Mutations in a minibinder against an Hsp90 ATPase activator homologue

The target is the Activator of Hsp90 ATPase homologue 1/2-like C-terminal domain-containing protein from Alphaproteobacteria.

Target sequence: MAGYKRIVEVDVPASAIYAAITSGVVNWWTTGSGDASEVGMVFSTRFGETYNHIKVAKLVPNECIEWDILEHYHANDTLKRDDEWTGTRILWNLIELDENRTRLEFTHEGLIESMECWDICEAGWNFFLLESLKPYLEKGEGQPFQHEQ

Starting binder sequence: MSEEQLKQRISNLKFEIRMLAAELKSLAKQLRRLINQYNNVAASSSGSSRRRRLRELMEMAAKLKKRIKKVVKEIEEDMEELAEVEAELEELER

The predicted pose of the binder on its target:
């Protein structure tokens, strides 16, 4: 139950948010490989040397998405632990307030304030949810992680 | 730089500064914990093991202080560049 939580209101239908999470992650979060659109599939995300392997644990069209973090490696010299997301869950709940306005209730279950990575991960989620996902959905102006070329 | 390149650079700098600020907060917490550990061990009645432990904690704190200084410098450099790029973009959009 304990974890990082954020409520975001977005001026789009729930279907747009659902699509961004299940098939559009590259547009607001980061790149990776695999398929996030079917239950049981495993996809990956990458931030330089940092990565996640994520299982799609539950899908209820336009209402609910659940992710299990199967494996996580955090490449950051400031941390003694490099795997703190492993075994945590990400819960996306979508509540349509009206035709073109939806409340996104985000929970990263198990990402708690006592973790070494808390400040870094909280800052990351605040950025990607509020300054990337929301503008991506409302204006097509996402700010996904930029990989060096 | 083109308007598009400037906007991309601004976005990258803002993200980097936020992540560096979060790292600084994490390092400050780690240093605070070390100082607390040092004070607790220093109040201990143990002899030679106490002295060795205090030396270890001081060495760890010195390493953290060095990393903190580096992160602060990187933030300052990024903030200076951000101001320059934002000013350049304003000129193009005038």
């Amino acid at each position: 139950m304990a974890g990082y939580k954020r409520i975001v209101e977005v001026d789009v239908p729930a279907s747009a948010i659902y699509a961004a999470i299940t098939s559009g992650v590259v547009n607001w979060w980061t790149t990776g490989s695999g398929d996030a659109s079917e239950v049981g599939m495993v996809f990956s995300t990458r931030f330089g040397e940092t990565y996640n392997h994520i299982k799609v644990a539950k899908l209820v069209p336009n209402e609910c998405i659940e992710w299990d973090i199967l494996e996580h490696y955090h490449a950051n010299d400031t941390l003694k632990r490099d795997d703190e997301w492993t075994g945590t869950r990400i819960l996306w709940n979508l509540i349509e307030l009206d035709e073109n306005r939806t409340r996104l209730e985000f929970t990263h279950e198990g990402l708690i304030e006592s973790m070494e990575c808390w400040d870094i991960c909280e800052a990351g989620w605040n950025f990607f949810l509020l300054e990337s996902l929301k503008p991506y959905l409302e204006k097509g102006e996402g700010q996904p992680f930029q990989h060096e070329q | 730089m083109s308007e598009e390149q400037l906007k991309q650079r601004i976005s990258n700098l803002k993200f980097e500064i936020r992540m560096l600020a979060a790292e600084l907060k994490s390092l400050a917490k780690q240093l605070r914990r070390l100082i607390n550990q040092y004070n607790n061990v220093a109040a201990s009645s143990s002899g030679s093991s106490r002295r060795r432990r205090l030396r270890e904690l001081m060495e760890m704190a010195a390493k953290l202080k060095k990393r903190i200084k580096k992160v602060v410098k990187e933030i300052e450099e990024d903030m200076e560049e951000l101001a320059e790029v934002e000013a350049e973009l304003e000129e193009l959009e005038r």

All structures here are modeled, so every effect on binding is a prediction, not a measurement.

1. Problem: If we mutate the starting binder's Glu90 to Ala and Arg94 to Ser, do we lose predicted affinity? Solution: No, predicted affinity is kept. Glu90 lies late in helix 2 and Arg94 at the chain's tip. Neither position holds a steady contact with the target before or after, so these charges appear dispensable. The starting binder remains the best design so far.

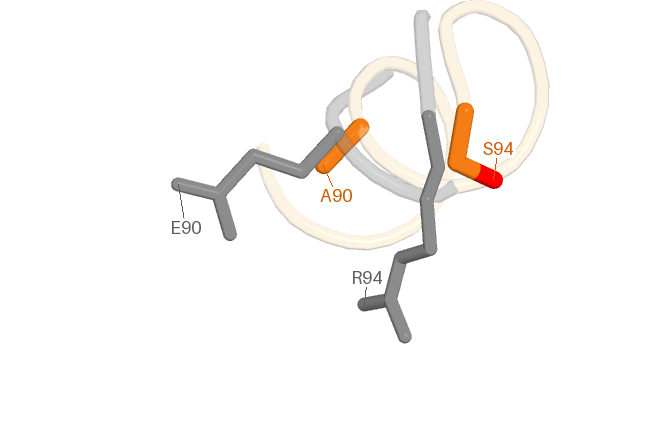
Glu90 to Ala and Arg94 to Ser, with the old binder laid onto the new pose, old side chains gray and new ones orange; target residues, blue in other close-ups, are too distant to appear. In every panel, a dashed line is a polar contact in that particular model; the discussion ignores those that don't recur across predictions.

2. Problem: Are the binder mutations Arg18 to Lys and Arg67 to Pro tolerated without loss of predicted affinity? Solution: Yes, with predicted affinity about unchanged. In helix 1, Lys18 keeps the salt bridge to target Glu131 but gives up arginine's contact with Phe127. In helix 2, Pro67 loses touch with target Thr78, as does binder Glu23 nearby. A new salt bridge from binder Lys70 to target Asp77 may compensate. Neither mutation is kept.

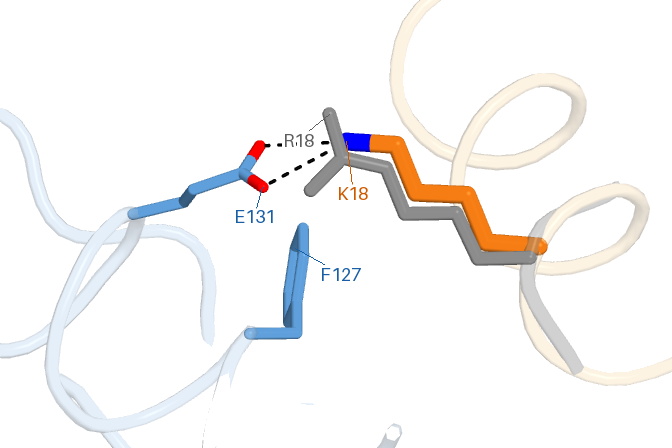
Arg18 to Lys, with target Phe127 and Glu131.

3. Problem: Suppose Glu23 to Asn and Lys25 to Glu were present in helix 1. Would the binder be predicted to bind more poorly? Solution: Yes, it is modeled as a poorer binder. Asn23 retains the contacts with target Thr78 and Ile120 and adds a hydrogen bond to Thr78, while binder Lys70 gains a salt bridge to target Asp77. However, Glu25 lies against target Asp119, putting like charges where lysine made a salt bridge. Repulsion is a plausible cause, though the mutations are not tested separately. Both are dropped.

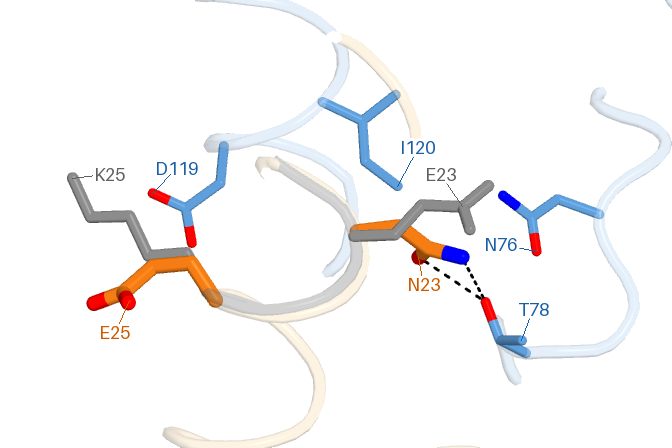
Glu23 to Asn and Lys25 to Glu, with target Asn76, Thr78, Asp119 and Ile120.

4. Problem: Is my colleague correct that a mutant with Phe15 to Leu and Ala22 to Tyr is predicted to bind more poorly than the best design so far? Solution: Yes, predicted binding is far weaker, and no reliable pose emerges. In the starting binder, Phe15 of helix 1 nestles among target Phe127, Phe128 and Phe145, while Ala22 rests against target Ile120. Leucine may fill the aromatic patch poorly, and tyrosine may be too bulky beside Ile120. Neither is retained.

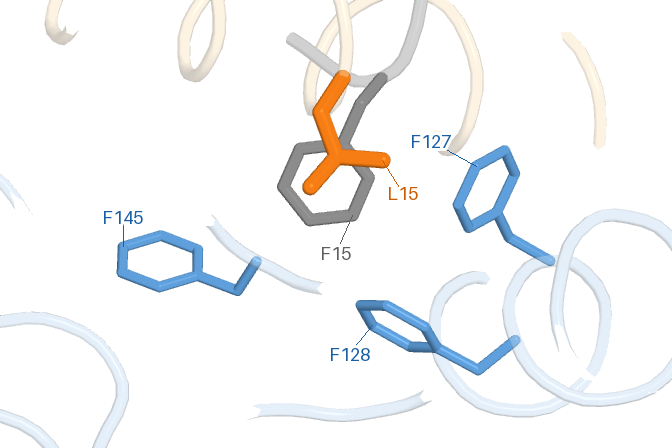
Phe15 to Leu, with target Phe127, Phe128 and Phe145.

5. Problem: Does changing Asn12 to Asp and Glu23 to Leu reduce the binder's predicted affinity? Solution: Yes, it reduces it sharply, and the complex cannot be modeled with confidence. In helix 1, Asn12 originally meets target Gln146, and Glu23 meets Thr78 and Ile120. Aspartate removes a hydrogen bond donor, and leucine removes a charged tip beside a polar loop. Either could matter, but the old contacts do not explain so large a loss. The mutant is discarded.

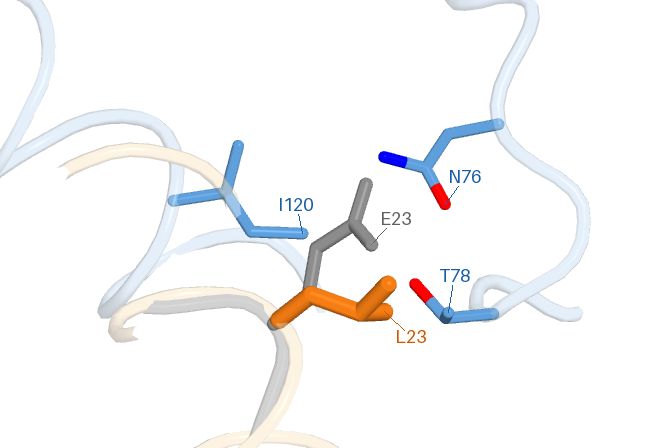
Glu23 to Leu, laid onto the earlier design's pose, with target Asn76, Thr78 and Ile120.

6. Problem: If we mutate binder Lys25 to Met and Arg67 to Lys, do we lose predicted affinity? Solution: No, it stays about level. Met25 still leans on target Asp119, though without a salt bridge. Lys67 trades arginine's contact with target Thr78 for a hydrogen bond to the Asp77 backbone. The bridge from position 25 thus seems optional, perhaps because binder Lys29 also pairs with Asp119 in the starting design. That design stays in place.

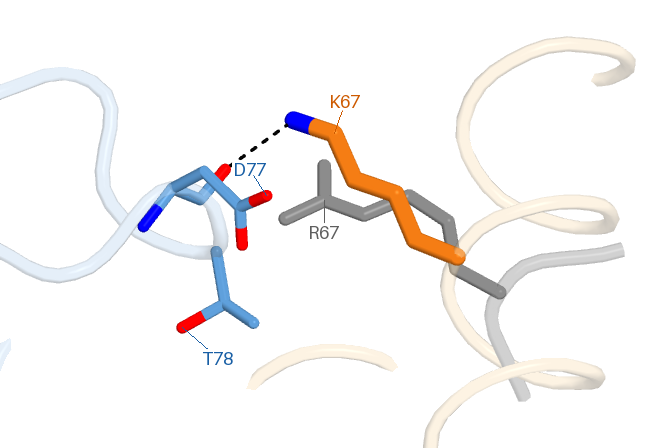
Arg67 to Lys, with target Asp77 and Thr78.

7. Problem: Are Phe15 to Met and Leu27 to His, both in binder helix 1, tolerated without loss of predicted affinity? Solution: No, much predicted affinity is lost, and the pose becomes uncertain. Methionine is hydrophobic but lacks the flat ring that Phe15 sets among the target's phenylalanines. Histidine brings a polar ring where Leu27 touches target Thr78. The lost Phe15 ring, shared with mutant 4, is a likely contributor. Neither mutation is carried forward.

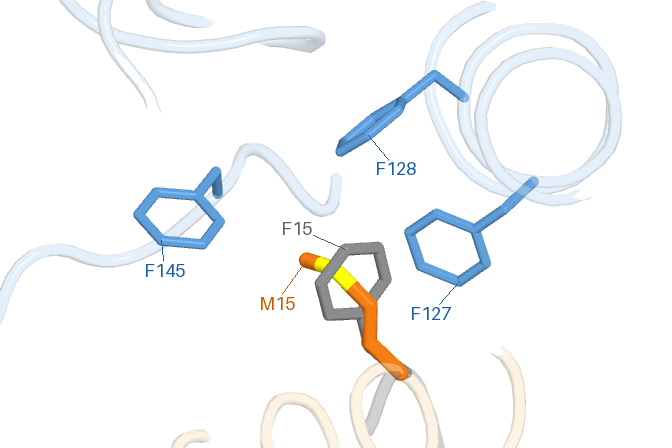
Phe15 to Met, with target Phe127, Phe128 and Phe145.

8. Problem: Suppose the binder carried Met19 to Asn and Leu27 to Gln. Would its predicted binding become poorer? Solution: Yes, far poorer, with no dependable model of the complex. Met19, in helix 1, originally covers target Gly124, whose lack of a side chain leaves room on the target's helix. Leu27 lies against target Thr78. Polar amides at these sites probably cost more to strip of water than they repay in contact. Both are rejected.

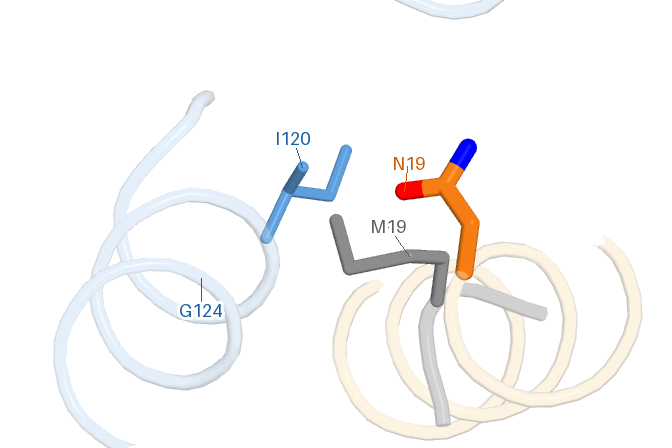
Met19 to Asn, with target Ile120 and Gly124.

9. Problem: My colleague thinks that Phe15 to Leu with Glu23 to Val gives weaker predicted binding than the best design so far. Is that true? Solution: Yes, the predicted drop is large, and the binder has no trustworthy placement. Leu15 again removes the ring facing the target's phenylalanines, now with Ala22 intact. Valine is shorter than Glu23 and less favorable in a helix, which may also disturb the fit against target Thr78 and Ile120. The starting binder is retained.

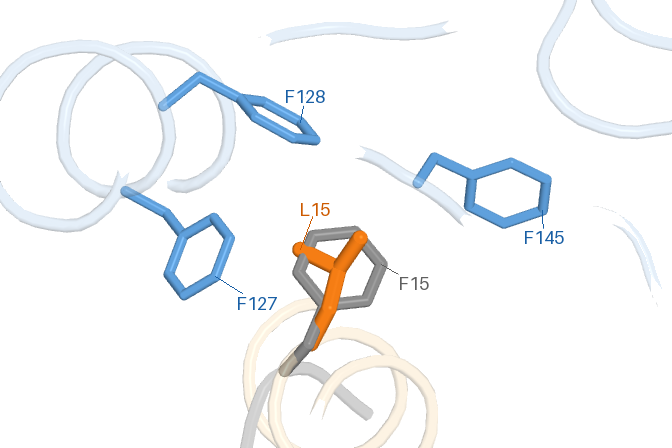
Phe15 to Leu, with target Phe127, Phe128 and Phe145.

10. Problem: Does changing binder Met60 to Asp and Asp78 to Asn reduce predicted affinity? Solution: No, it leaves it essentially as is. Both positions are in helix 2. Met60 only grazes target Lys80, and Asp60 forms no lasting contact despite having the opposite charge to that lysine. Binder position 78 has no steady partner in either form. These sites seem peripheral, and the mutations are not adopted.

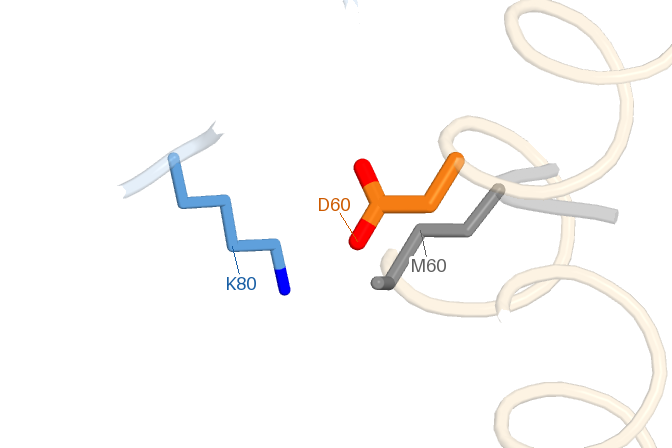
Met60 to Asp, with target Lys80.

11. Problem: If we mutate binder Met19 to Ser and Glu23 to Lys, do we lose predicted affinity? Solution: Yes, it falls steeply, leaving the binding pose unresolved. Serine is probably too small and polar to replace methionine over target Gly124. Lysine reverses the charge beside target Thr78 and Ile120, which may add to the loss. Both mutations are set aside.

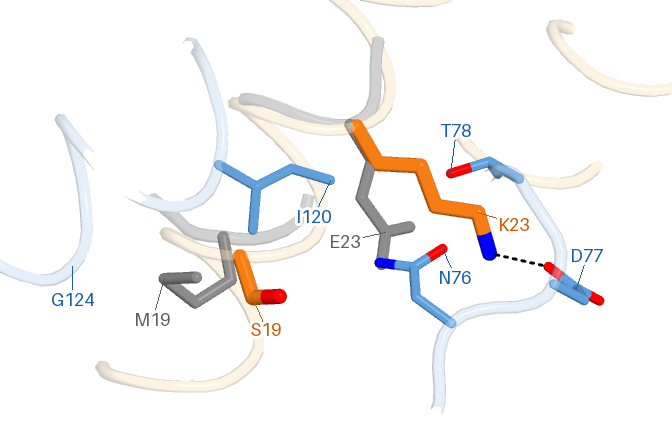
Glu23 to Lys and Met19 to Ser, with target Asn76, Asp77, Thr78, Ile120 and Gly124.

12. Problem: Does the binder tolerate Met19 to Ala and Lys25 to Asn without loss of predicted affinity? Solution: No, the predicted loss is large, and no convincing pose is found. Asparagine cannot form Lys25's salt bridge with target Asp119, although mutant 6 manages without it. Alanine is nonpolar but may leave a gap over target Gly124, suggesting that position 19 needs bulk too. Asparagine's weak helix preference could also contribute. Neither is kept.

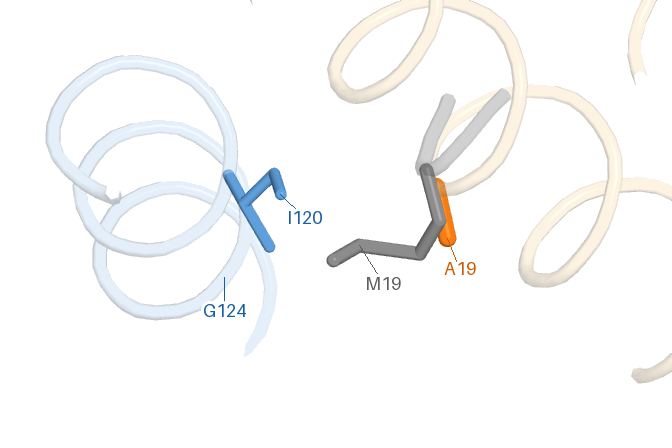
Met19 to Ala, with target Ile120 and Gly124.

13. Problem: Suppose Lys14 to Asn and Ala22 to Gly were present in helix 1. Would the binder be predicted to bind more poorly? Solution: No, it is modeled as a better binder. Lys14 has no steady target contact, whereas Asn14 rests on target Phe127 and hydrogen bonds to Gln143. Gly22 exchanges alanine's contact with target Ile120 for light brushes with Asp119, Ile120 and Ala123. The gain may come from the new amide contacts, from glycine allowing a closer approach, or both. This mutant becomes the best design so far.

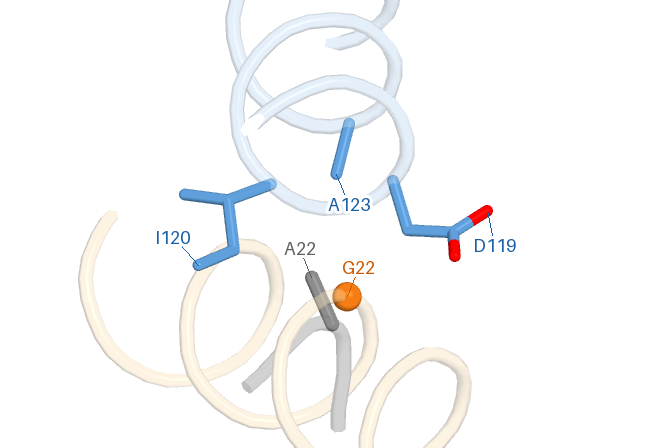
Ala22 to Gly, with target Asp119, Ile120 and Ala123.

14. Problem: Is it true, as my colleague thinks, that adding Gln8 to Asn and Phe15 to Asn weakens the predicted binding of the best design so far? Solution: Yes, greatly, and the modeled pose is unreliable. Shortening binder Gln8 may pull it away from target Gln146. The likelier cause is Asn15, which offers a small polar group to the target's hydrophobic phenylalanine cluster. Mutant 13 remains the best design so far.

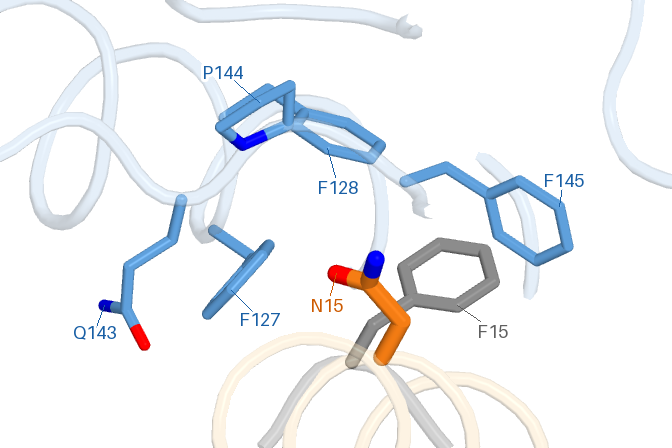
Phe15 to Asn, laid onto the earlier design's pose, with target Phe127, Phe128, Gln143, Pro144 and Phe145.

15. Problem: Does adding Ser11 to Ala and Met19 to Ile to the best design so far reduce predicted affinity? Solution: No, it raises it. Ala11 keeps serine's contact with target Gln143 and may steady helix 1. Met19 touches target Ile120 and Gly124 in mutant 13, while Ile19 touches only Ile120 but preserves hydrophobic bulk. Elsewhere, binder Glu23 gains a hydrogen bond to target Asn76, and binder Arg67 one to the Thr78 backbone. This suggests a subtle reseating that cannot be credited to either mutation alone. Both are kept.

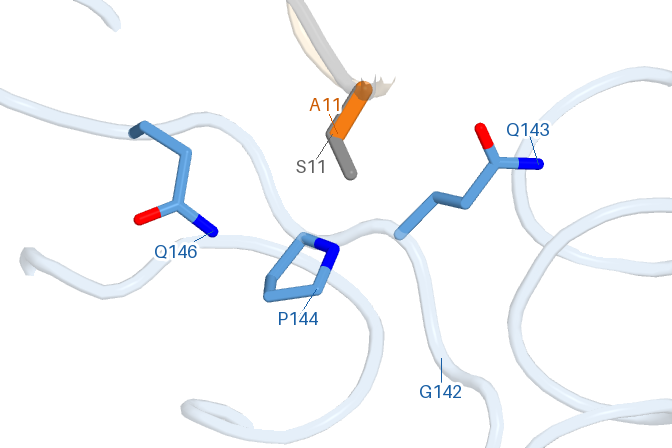
Ser11 to Ala, with target Gly142, Gln143, Pro144 and Gln146.

Mutant 15 is the best design overall, carrying Ser11 to Ala, Lys14 to Asn, Met19 to Ile and Ala22 to Gly. Its interface is modeled confidently, and its predicted binding is far better than the starting binder's.

Final binder sequence: MSEEQLKQRIANLNFEIRILAGELKSLAKQLRRLINQYNNVAASSSGSSRRRRLRELMEMAAKLKKRIKKVVKEIEEDMEELAEVEAELEELER

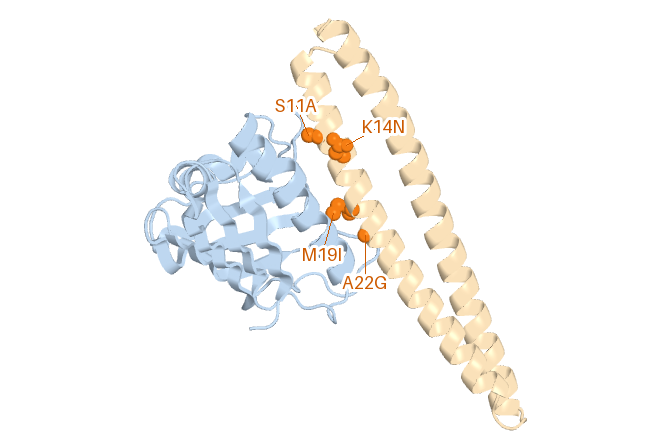
The final complex, with the target pale blue, the binder pale orange and side chains that differ from the start as orange spheres.

The predictions favor an interface carried by binder helix 1, with Phe15 among target Phe127, Phe128 and Phe145, a sizable hydrophobic residue at 19 beside target Ile120, and a very small residue at 22. Around this core, they favor Asn14 and Ala11 at target Gln143, amides at 8 and 12 near target Gln146, and Glu23 and Arg67 reaching the target's Asn76 to Thr78 loop. Positive side chains at binder positions 18, 25 and 29 complement target Glu131 and Asp119, though methionine is tolerated at 25.

The predictions argue against replacing Phe15 or Glu23, and against small or polar residues at 19, bulk at 22, negative charge at 25 and polar residues at 27. Because the mutations come in pairs, the warnings that recur with different partners, especially at 15 and 19, are the best supported.